Scientist: The target is an archaeal NAD(P)H ferric-chelate reductase, or possibly one domain of it. The binder is a nanobody, and both chains are numbered sequentially.

Target: MEKLYHLLYPMRVLLISSSHAGKDNIMPAAWVFPLSFDPPLFGAAISKKRFSYSLIHDSKAYAINTVASGMEKGMWLCGSKTGKDMDKFKEAGWKKENGKKTVLIADAPVSIECEVVDEYAAGDHIIFVGKAINVVKRREAKGLYHRGGEELEAI

Starting nanobody: QVQLVESGGGLVQAGDSLTLSCAASGRLSRLSRVGWFRQHPGKEREFVASILRKGDDTYYADSVKGRFTISRDDVKNMVYLQMNSLKPEDTAVYYCAAERVADFHFDEEDIDYWGQGTQVTVSS

Predicted structure:
């Protein structure tokens, strides 16, 4: 069965970081979108089967981290292994930064820390509606876009 | 439709090495990511290793890192798992797994094709 969301490629790649009860995770995601300007809301559609789902649900927080050229190997690593089996920050070689409610990826050009204000069931995913509560801009960088398969492009 | 057939399992002693093979029907080069999962008795399948078609990008579970090596031969349509320094804890059914078009994640729900599995038993 063909995955229909591939018809929307290229899609911007982001890293969702989360933390709860001493456990952290980083997952790559492209199903992240702005929802509201005022208040500043974002949506992240996350499968209930991902380790990050439980962390976000229980902590009511997540961070949206942008991805730049040079971070590709870490991104693929974060998607290739479940976070319950490894320390994603250590394995990707990325520095953890503590936010107000969750962890941020210090190596990311931009981190947007979100507090979950609503959850919306959408088939096999949950949309976490997050209000931006903290924004850290560290550097300018081209965005990384997924074109399908192994194909990534910096724009 | 792609079929994956594992071979090379068996009974070995702790400390031994074993190579698992996975033969893909059709062209392996059309499969973006391939890998291995394993299932201990009464447990859910767990990730072991994966390899992307592009380059030498390989990834391993912490429990096997440094002992296991995954490779793919797109000419022979074969995926291999070299297992060194085997431990009784490695006893499991090993499954070959493939994604036709790689997304970021390589979890059980993301897999398009599964092999039938091959038993590996490591005795003390």
């Amino acid at each position: 069965m063909e995955k229909l969301y591939h018809l929307l490629y290229p899609m911007r790649v982001l890293l969702i970081s989360s933390s709860h009860a001493g456990k952290d995770n980083i997952m790559p995601a492209a199903w992240v979108f702005p929802l509201s300007f005022d208040p500043p809301l974002f949506g992240a559609a996350i499968s209930k089967k991902r380790f990050s789902y439980s962390l976000i649900h229980d902590s009511k927080a997540y961070a949206i981290n942008t991805v730049a050229s040079g971070m590709e190997k870490g991104m693929w690593l974060c998607g290739s292994k479940t976070g319950k089996d490894m320390d994603k920050f250590k394995e990707a070689g990325w520095k953890k930064e503590n936010g107000k409610k969750t962890v941020l990826i210090a190596d990311a050009p931009v981190s947007i820390e979100c507090e979950v204000v609503d959850e919306y069931a959408a088939g096999d995913h949950i949309i976490f509606v997050g209000k931006a509560i903290n924004v850290v801009k560290r550097r300018e960088a081209k965005g990384l876009y997924h074109r399908g398969g192994e194909e990534l492009e910096a724009i | 439709q792609v079929q994956l057939v594992e071979s090379g399992g068996g009974l070995v002693q702790a400390g031994d090495s074993l190579t698992l093979s996975c033969a893909a029907s059709g062209r392996l080069s059309r499969l973006s990511r391939v890998g291995w999962f394993r299932q201990h008795p009464g447990k859910e399948r767990e990730f072991v290793a994966s390899i992307l078609r592009k380059g030498d990008d390989t990834y391993y579970a912490d429990s096997v890192k440094g002992r296991f090596t995954i490779s793919r031969d797109d000419v022979k349509n074969m995926v291999y798992l070299q297992m060194n320094s085997l431990k009784p804890e490695d006893t499991a059914v090993y499954y070959c797994a493939a994604e036709r078009v790689a997304d970021f994640h390589f979890d059980e729900e993301d897999i398009d094709y599964w092999g039938q599995g091959t038993q590996v038993t490591v005795s003390s």

Where is the site?

Colleague: It spans helices carrying target Tyr5 and Trp76, a strand carrying Pro28, and loops carrying Lys3, Arg50 and Glu150. All structures and outcomes here are computed, not measured. Mutated residues are the nanobody's, their partners are the target's, and the parent is the best design so far.

Scientist: What does His105Gln do? This CDR3 histidine lies against Met27, Pro28, Arg50 and Gly79.

Colleague: The mutant ranks about level, so the parent stays. Glutamine retains the Arg50 contact and histidine's hydrogen bond to the Pro28 backbone, so the ring seems dispensable.

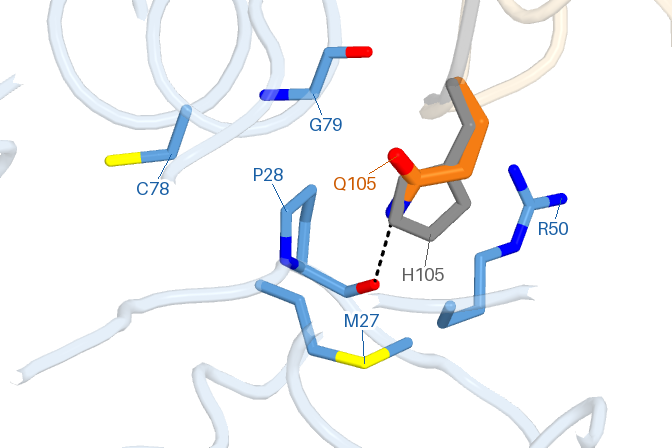
His105Gln near target Met27, Pro28, Arg50 and Gly79, with the old side chain gray, the new orange and the target blue. Only one of the repeated predictions is pictured each time, with dashes for its possible hydrogen bonds; the text counts only contacts that most of the models share.

Scientist: And Gly55Ser, in CDR2, where glycine makes no steady contact?

Colleague: It ranks higher and becomes the parent. Serine hydrogen-bonds to Glu150 through both backbone and side chain, probably securing CDR2 there.

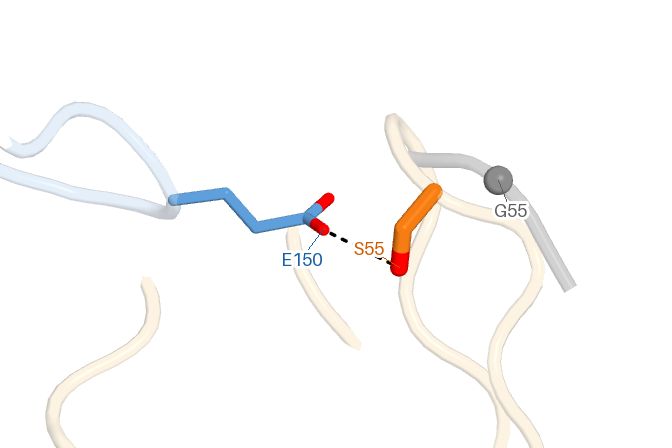
Gly55Ser beside target Glu150.

Scientist: Next is Leu52Pro + Tyr59His + Glu99Asn + Asp107Asn. Leu52 touches Trp76 and Glu150, Tyr59 covers Trp76, Leu77 and Ser80, Glu99 grazes Lys3, and Asp107 pairs with Arg50.

Colleague: That ranks far lower. Pro52 loses Trp76 and Asn107 loses the salt bridge, while His59 keeps its neighbors. Either loss could contribute.

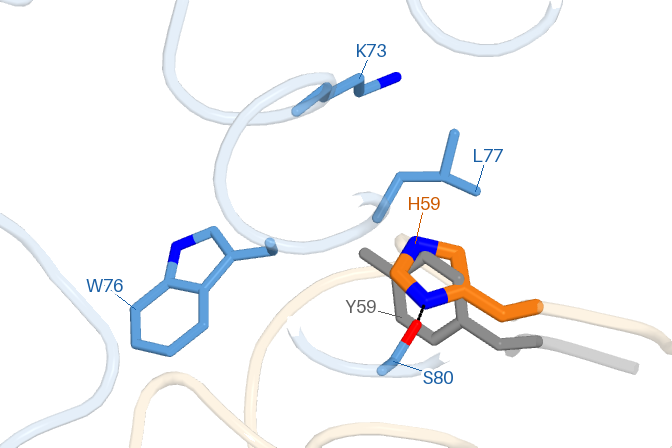
Tyr59His near target Trp76, Leu77 and Ser80.

Scientist: What about Leu52His alone, against Trp76 and Glu150?

Colleague: It comes out behind in the prediction. Histidine keeps both partners and hydrogen-bonds to Glu150, but nanobody Arg33 loses its bond to Ser80. A flexible, nonpolar chain may fit better here.

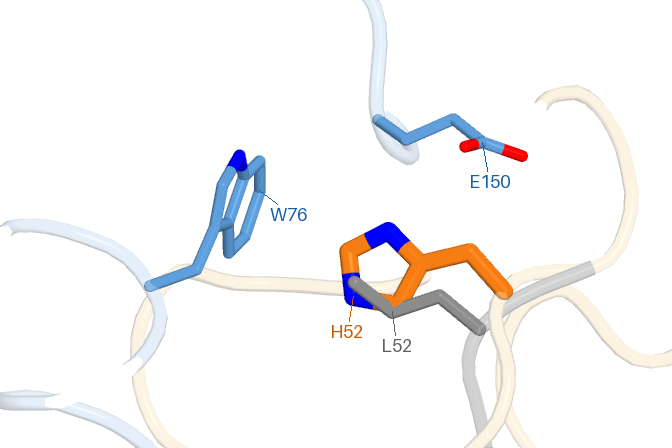
Leu52His beside target Trp76 and Glu150.

Scientist: How does Phe104Leu + His105Gln fare? Phe104 sits among Val13, Pro28, Met75, Trp76, His146 and Leu152, with His105 alongside on Pro28 and Arg50.

Colleague: The pair ranks higher and carries forward. Leu104 gives up Trp76 and Leu152 but gains Ala29, and Gln105 keeps histidine's neighbors. Leucine may suit this largely hydrophobic pocket better, though it is not tested alone.

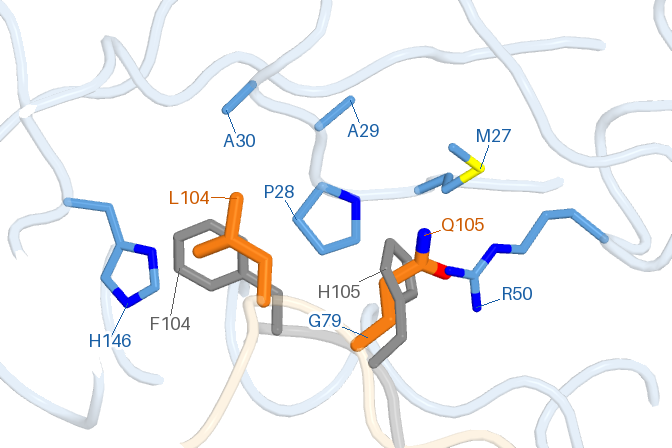
Phe104Leu + His105Gln near target Pro28, Ala29, Arg50 and His146.

Scientist: Asp103 forms a salt bridge with Lys3 and hydrogen bonds with Tyr5, His6 and Tyr9. What happens with Asp103Phe?

Colleague: The mutant ranks lower. Phenylalanine rests on Tyr5 and Trp31, which apparently cannot repay the lost polar network.

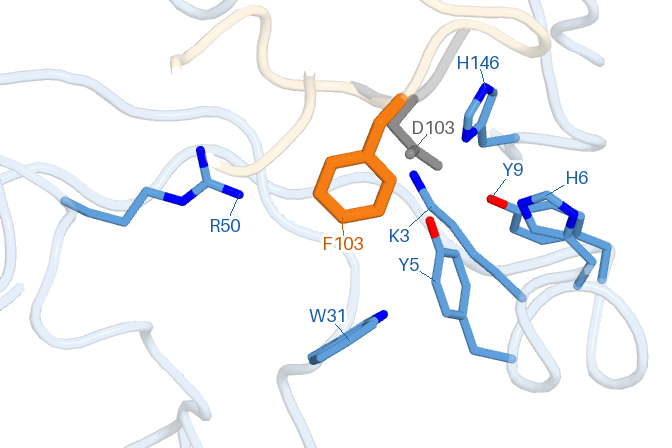
Asp103Phe near target Lys3, Tyr5, His6, Tyr9 and Trp31.

Scientist: Consider Ala102Leu + Asp103Lys + Leu104Phe + Asp107Ser. The original residues meet Gly149, Lys3, the Pro28 pocket and Arg50, respectively.

Colleague: It falls far behind in the prediction. Leu102 gains Trp76 and backbone bonds to His146 and Gly148, and Phe104 fills the pocket. But Lys103 faces Lys3 with like charge, and Ser107 only hydrogen-bonds to Arg50, so electrostatics may be the problem.

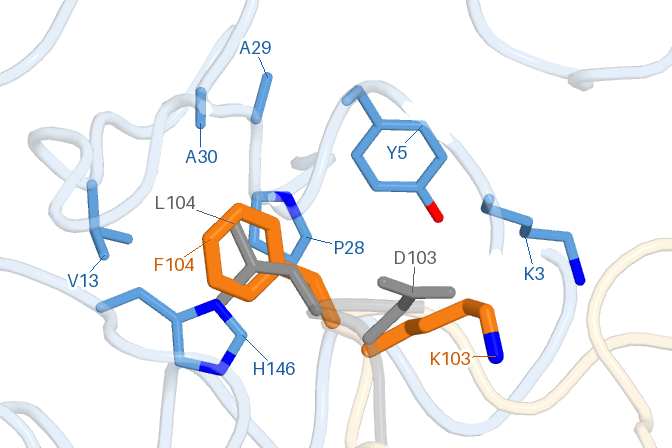
Leu104Phe + Asp103Lys near target Lys3, Tyr5, Pro28 and His146.

Scientist: And Phe106Gln + Asp110Gln? Phe106 bonds to Gly79 backbone to backbone, while Asp110 contacts Lys3 and pairs with Arg50.

Colleague: That ranks lower, although Gln106 keeps its bond and adds Arg50, Ser80 and Lys81. Gln110 bonds to Tyr5 but loses the salt bridge, which may outweigh those gains.

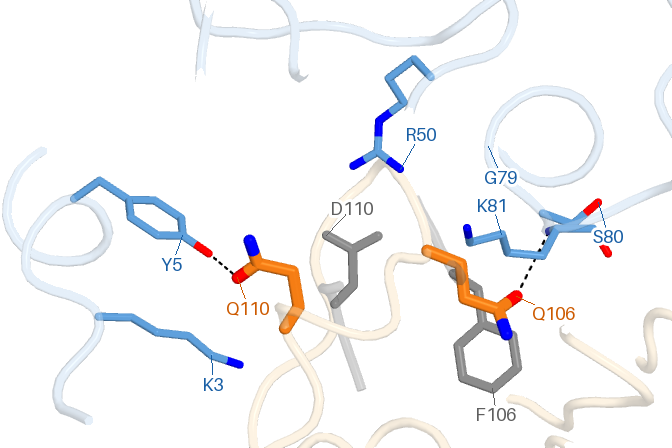
Phe106Gln + Asp110Gln near target Lys3, Tyr5, Arg50, Gly79 and Lys81.

Scientist: What of Ala102Leu + Asp107Gly? Alanine's backbone bonds to Gly149, and Asp107 meets Arg50 and Lys81.

Colleague: This one ranks much lower. Leu102 reaches Trp76 and Glu150 but loses that backbone bond, and Gly107 forfeits the Arg50 salt bridge. Both could cost something.

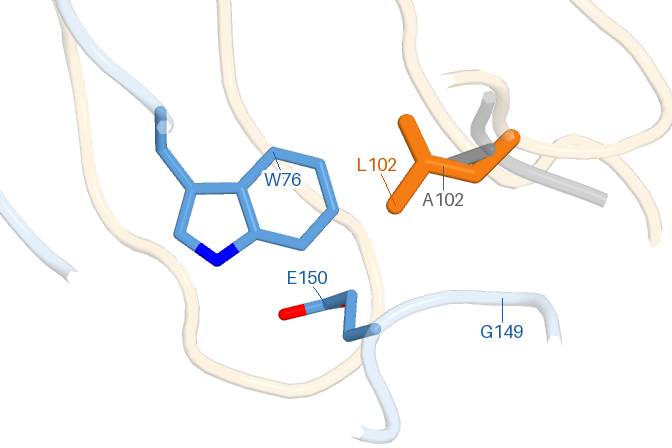
Ala102Leu beside target Trp76, Gly149 and Glu150.

Scientist: Now Tyr59Glu + Ala102Gly, where tyrosine covers Trp76 and Leu77, and alanine touches Gly149?

Colleague: It ranks far lower, with no reliable binding arrangement predicted. Charge beside a hydrophobic patch or a looser CDR3 might be responsible.

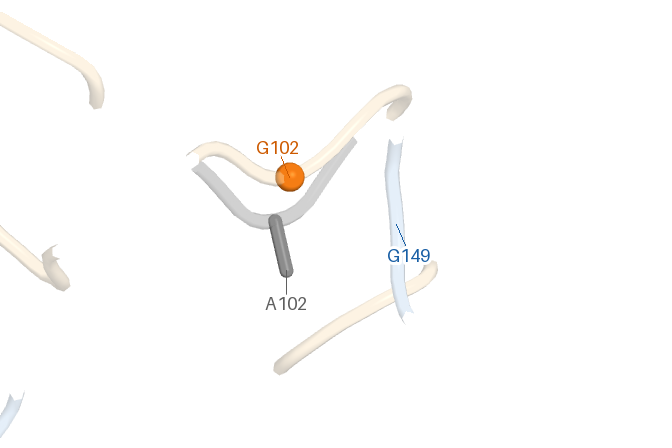
Ala102Gly beside target Gly149.

Scientist: What does Ala102Leu do by itself at that Gly149 contact?

Colleague: The mutant comes out far behind in the prediction. Leucine touches Trp76, Gly149 and Glu150 without the backbone bond. In this parent, its bulk may push the loops out of register.

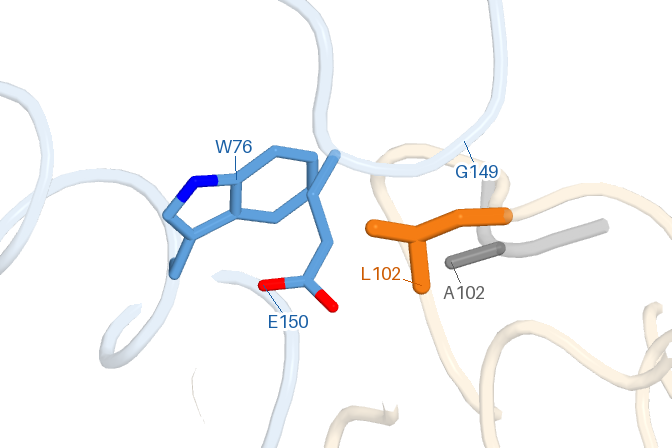
Ala102Leu with target Trp76, Gly149 and Glu150.

Scientist: How about Leu52Ile + Leu104His? One leucine lies on Trp76 and Glu150, the other in the Pro28 pocket.

Colleague: It ranks far lower, and the model cannot place it convincingly. Burying a polar histidine is a plausible cause, though isoleucine's branching could also matter.

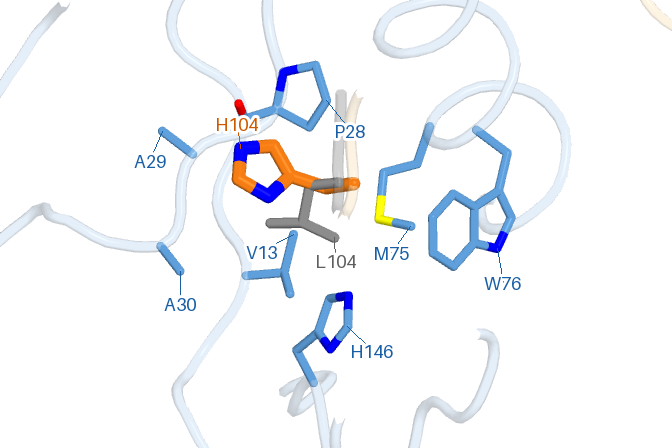
Leu104His near target Val13, Pro28, Met75 and His146.

Scientist: Take Leu52Met + Ala102Thr + Asp103Phe + Gln105Asp. In order, those positions touch Trp76, Gly149, the Lys3 region, and Met27 and Pro28.

Colleague: The combination ranks much lower. Met52 keeps leucine's partners, and Asp105 pairs with Arg50 but leaves Met27 and Pro28. Thr102 loses the backbone bond and Phe103 the polar network, so several losses may add up.

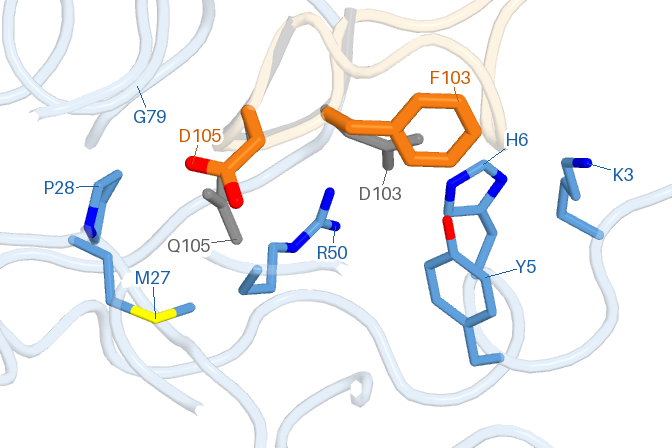
Asp103Phe + Gln105Asp near target Lys3, Tyr5, Pro28 and Arg50.

Scientist: And Leu52Met + Arg53Ile + Glu99Gln + Ala102Leu? Leu52 touches Trp76, Arg53's backbone bonds to Glu150, Glu99 grazes Lys3, and Ala102 bonds to Gly149.

Colleague: It comes out ahead in the prediction and becomes the parent. Met52 holds Trp76, while Ile53 and Gln99 contribute little contact. Leu102 lies against Trp76 and Glu150, with backbone bonds to His146 and Gly148. Since leucine alone ranks far lower, its companions presumably accommodate it, but the contacts do not show how.

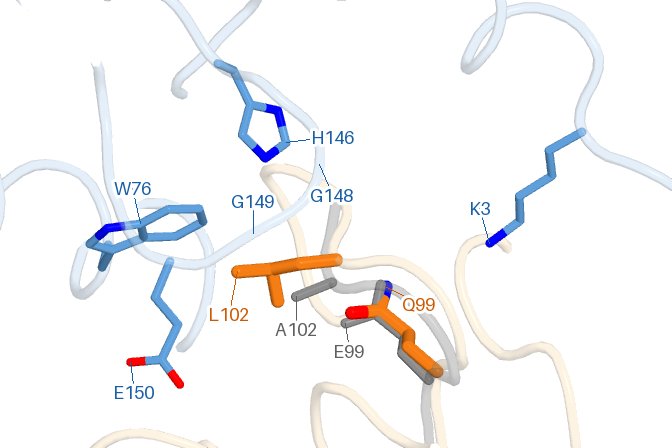
Ala102Leu + Glu99Gln near target Lys3, Trp76, His146, Gly148 and Glu150.

Scientist: What about Asp57Thr + Val101Ile? Asp57 sits near the like-charged Glu150, and Val101 touches His6 and Gly148.

Colleague: This mutant ranks higher, and both mutations are kept. Thr57 makes no steady contact, and Ile101 keeps valine's partners. Relieved repulsion, fuller packing or both could explain it.

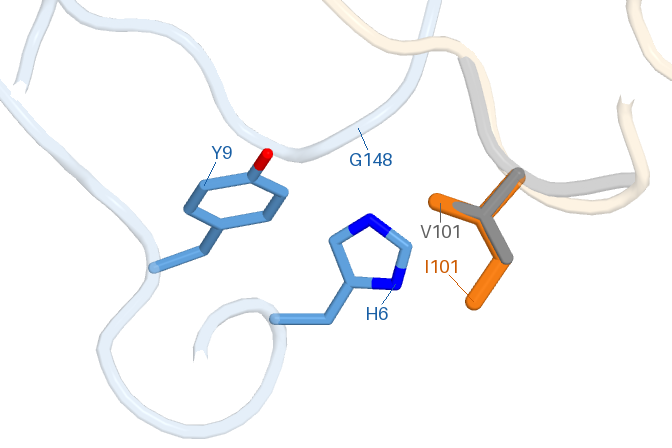
Val101Ile near target His6, Tyr9 and Gly148.

Scientist: Then Arg33Gly + Leu102Ile + Glu109Asn + Asp110Thr? Arg33 in CDR1 bonds to Ser80, Leu102 lies on Trp76, and both acids pair with Arg50.

Colleague: That ranks far lower. Ile102 preserves leucine's contacts, but the Ser80 bond and both salt bridges disappear. Nanobody Asp107 pairs with Arg50 instead, apparently without compensating.

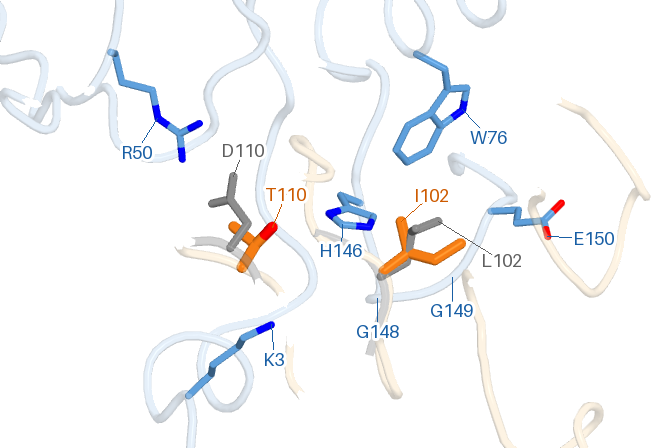
Leu102Ile + Asp110Thr near target Lys3, Arg50, Trp76 and Gly148.

Scientist: How does Arg33Leu + Ile53Phe + Asp103Glu + Asp107Pro do? Arg33 bonds to Ser80, Ile53 grazes Glu150, Asp103 engages Lys3, Tyr5 and His6, and Asp107 touches Thr82.

Colleague: It lands far behind in the prediction, without a trustworthy complex. Proline may distort CDR3, or leucine may forfeit the Ser80 bond, but no cause is isolated.

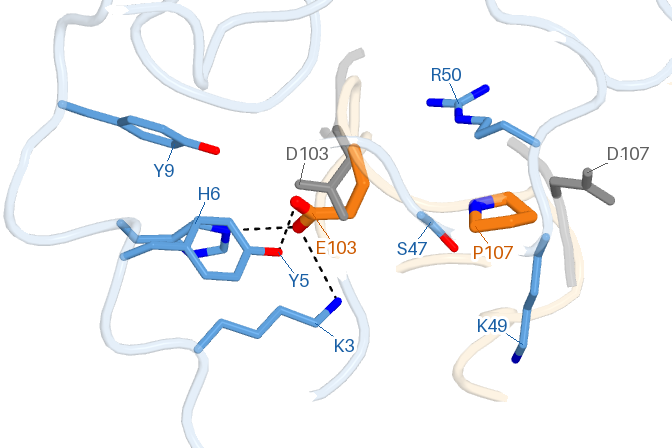
Asp103Glu + Asp107Pro near target Lys3, Tyr5, His6 and Arg50.

Scientist: And Tyr59Thr + Asp112Ser? Tyr59 spans Trp76, Leu77, Ser80 and Lys81, while Asp112 pairs with Lys3.

Colleague: The pair ranks far lower, and its placement is uncertain. Threonine is probably too short to cover that patch, and serine cannot form the salt bridge.

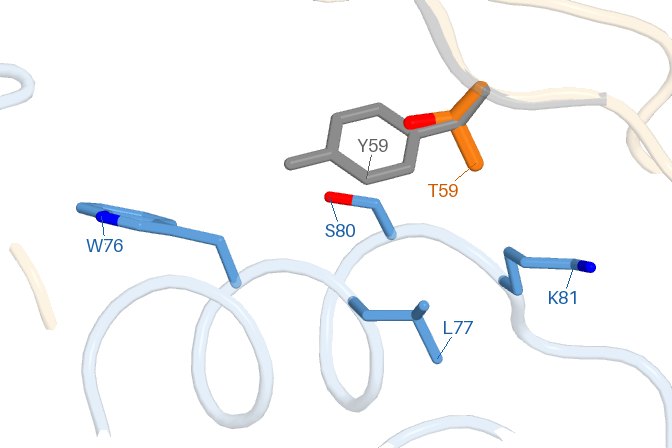
Tyr59Thr, laid onto the parent's pose, near target Trp76, Leu77, Ser80 and Lys81.

Scientist: Which design ranks highest overall?

Colleague: The one carrying Leu52Met + Arg53Ile + Gly55Ser + Asp57Thr + Glu99Gln + Val101Ile + Ala102Leu + Phe104Leu + His105Gln. It ranks far higher than the start, with a confidently predicted interface.

Its sequence is: QVQLVESGGGLVQAGDSLTLSCAASGRLSRLSRVGWFRQHPGKEREFVASIMIKSDTTYYADSVKGRFTISRDDVKNMVYLQMNSLKPEDTAVYYCAAQRILDLQFDEEDIDYWGQGTQVTVSS

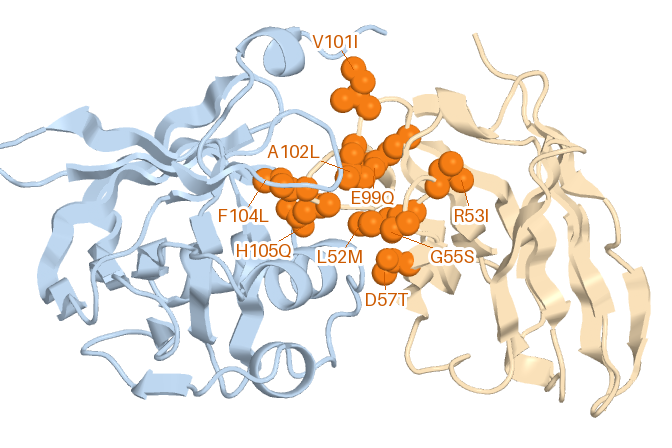
The whole final complex, with the target pale blue, the binder pale orange and side chains differing from the start as orange spheres.

Scientist: So what does this target want from a binder?

Colleague: The predictions favor nonpolar side chains around target Trp76 and the Pro28 pocket: nanobody Met52, Leu104 and Leu102, the last only alongside its companion mutations. Tyr59 supplies a broad ring over Trp76 and Leu77. Small, polar Ser55 bonds to target Glu150, and Arg33 to target Ser80. Target Lys3 and Arg50 are matched by acids at nanobody positions 103, 109, 110 and 112.

The predictions argue against trading Asp103's polar network for aromatic packing, or putting histidine at 52. More tentatively, since these changes come in groups, avoid stripping those acids, shrinking Tyr59, making 104 polar, or placing like charges near target Lys3 and Glu150.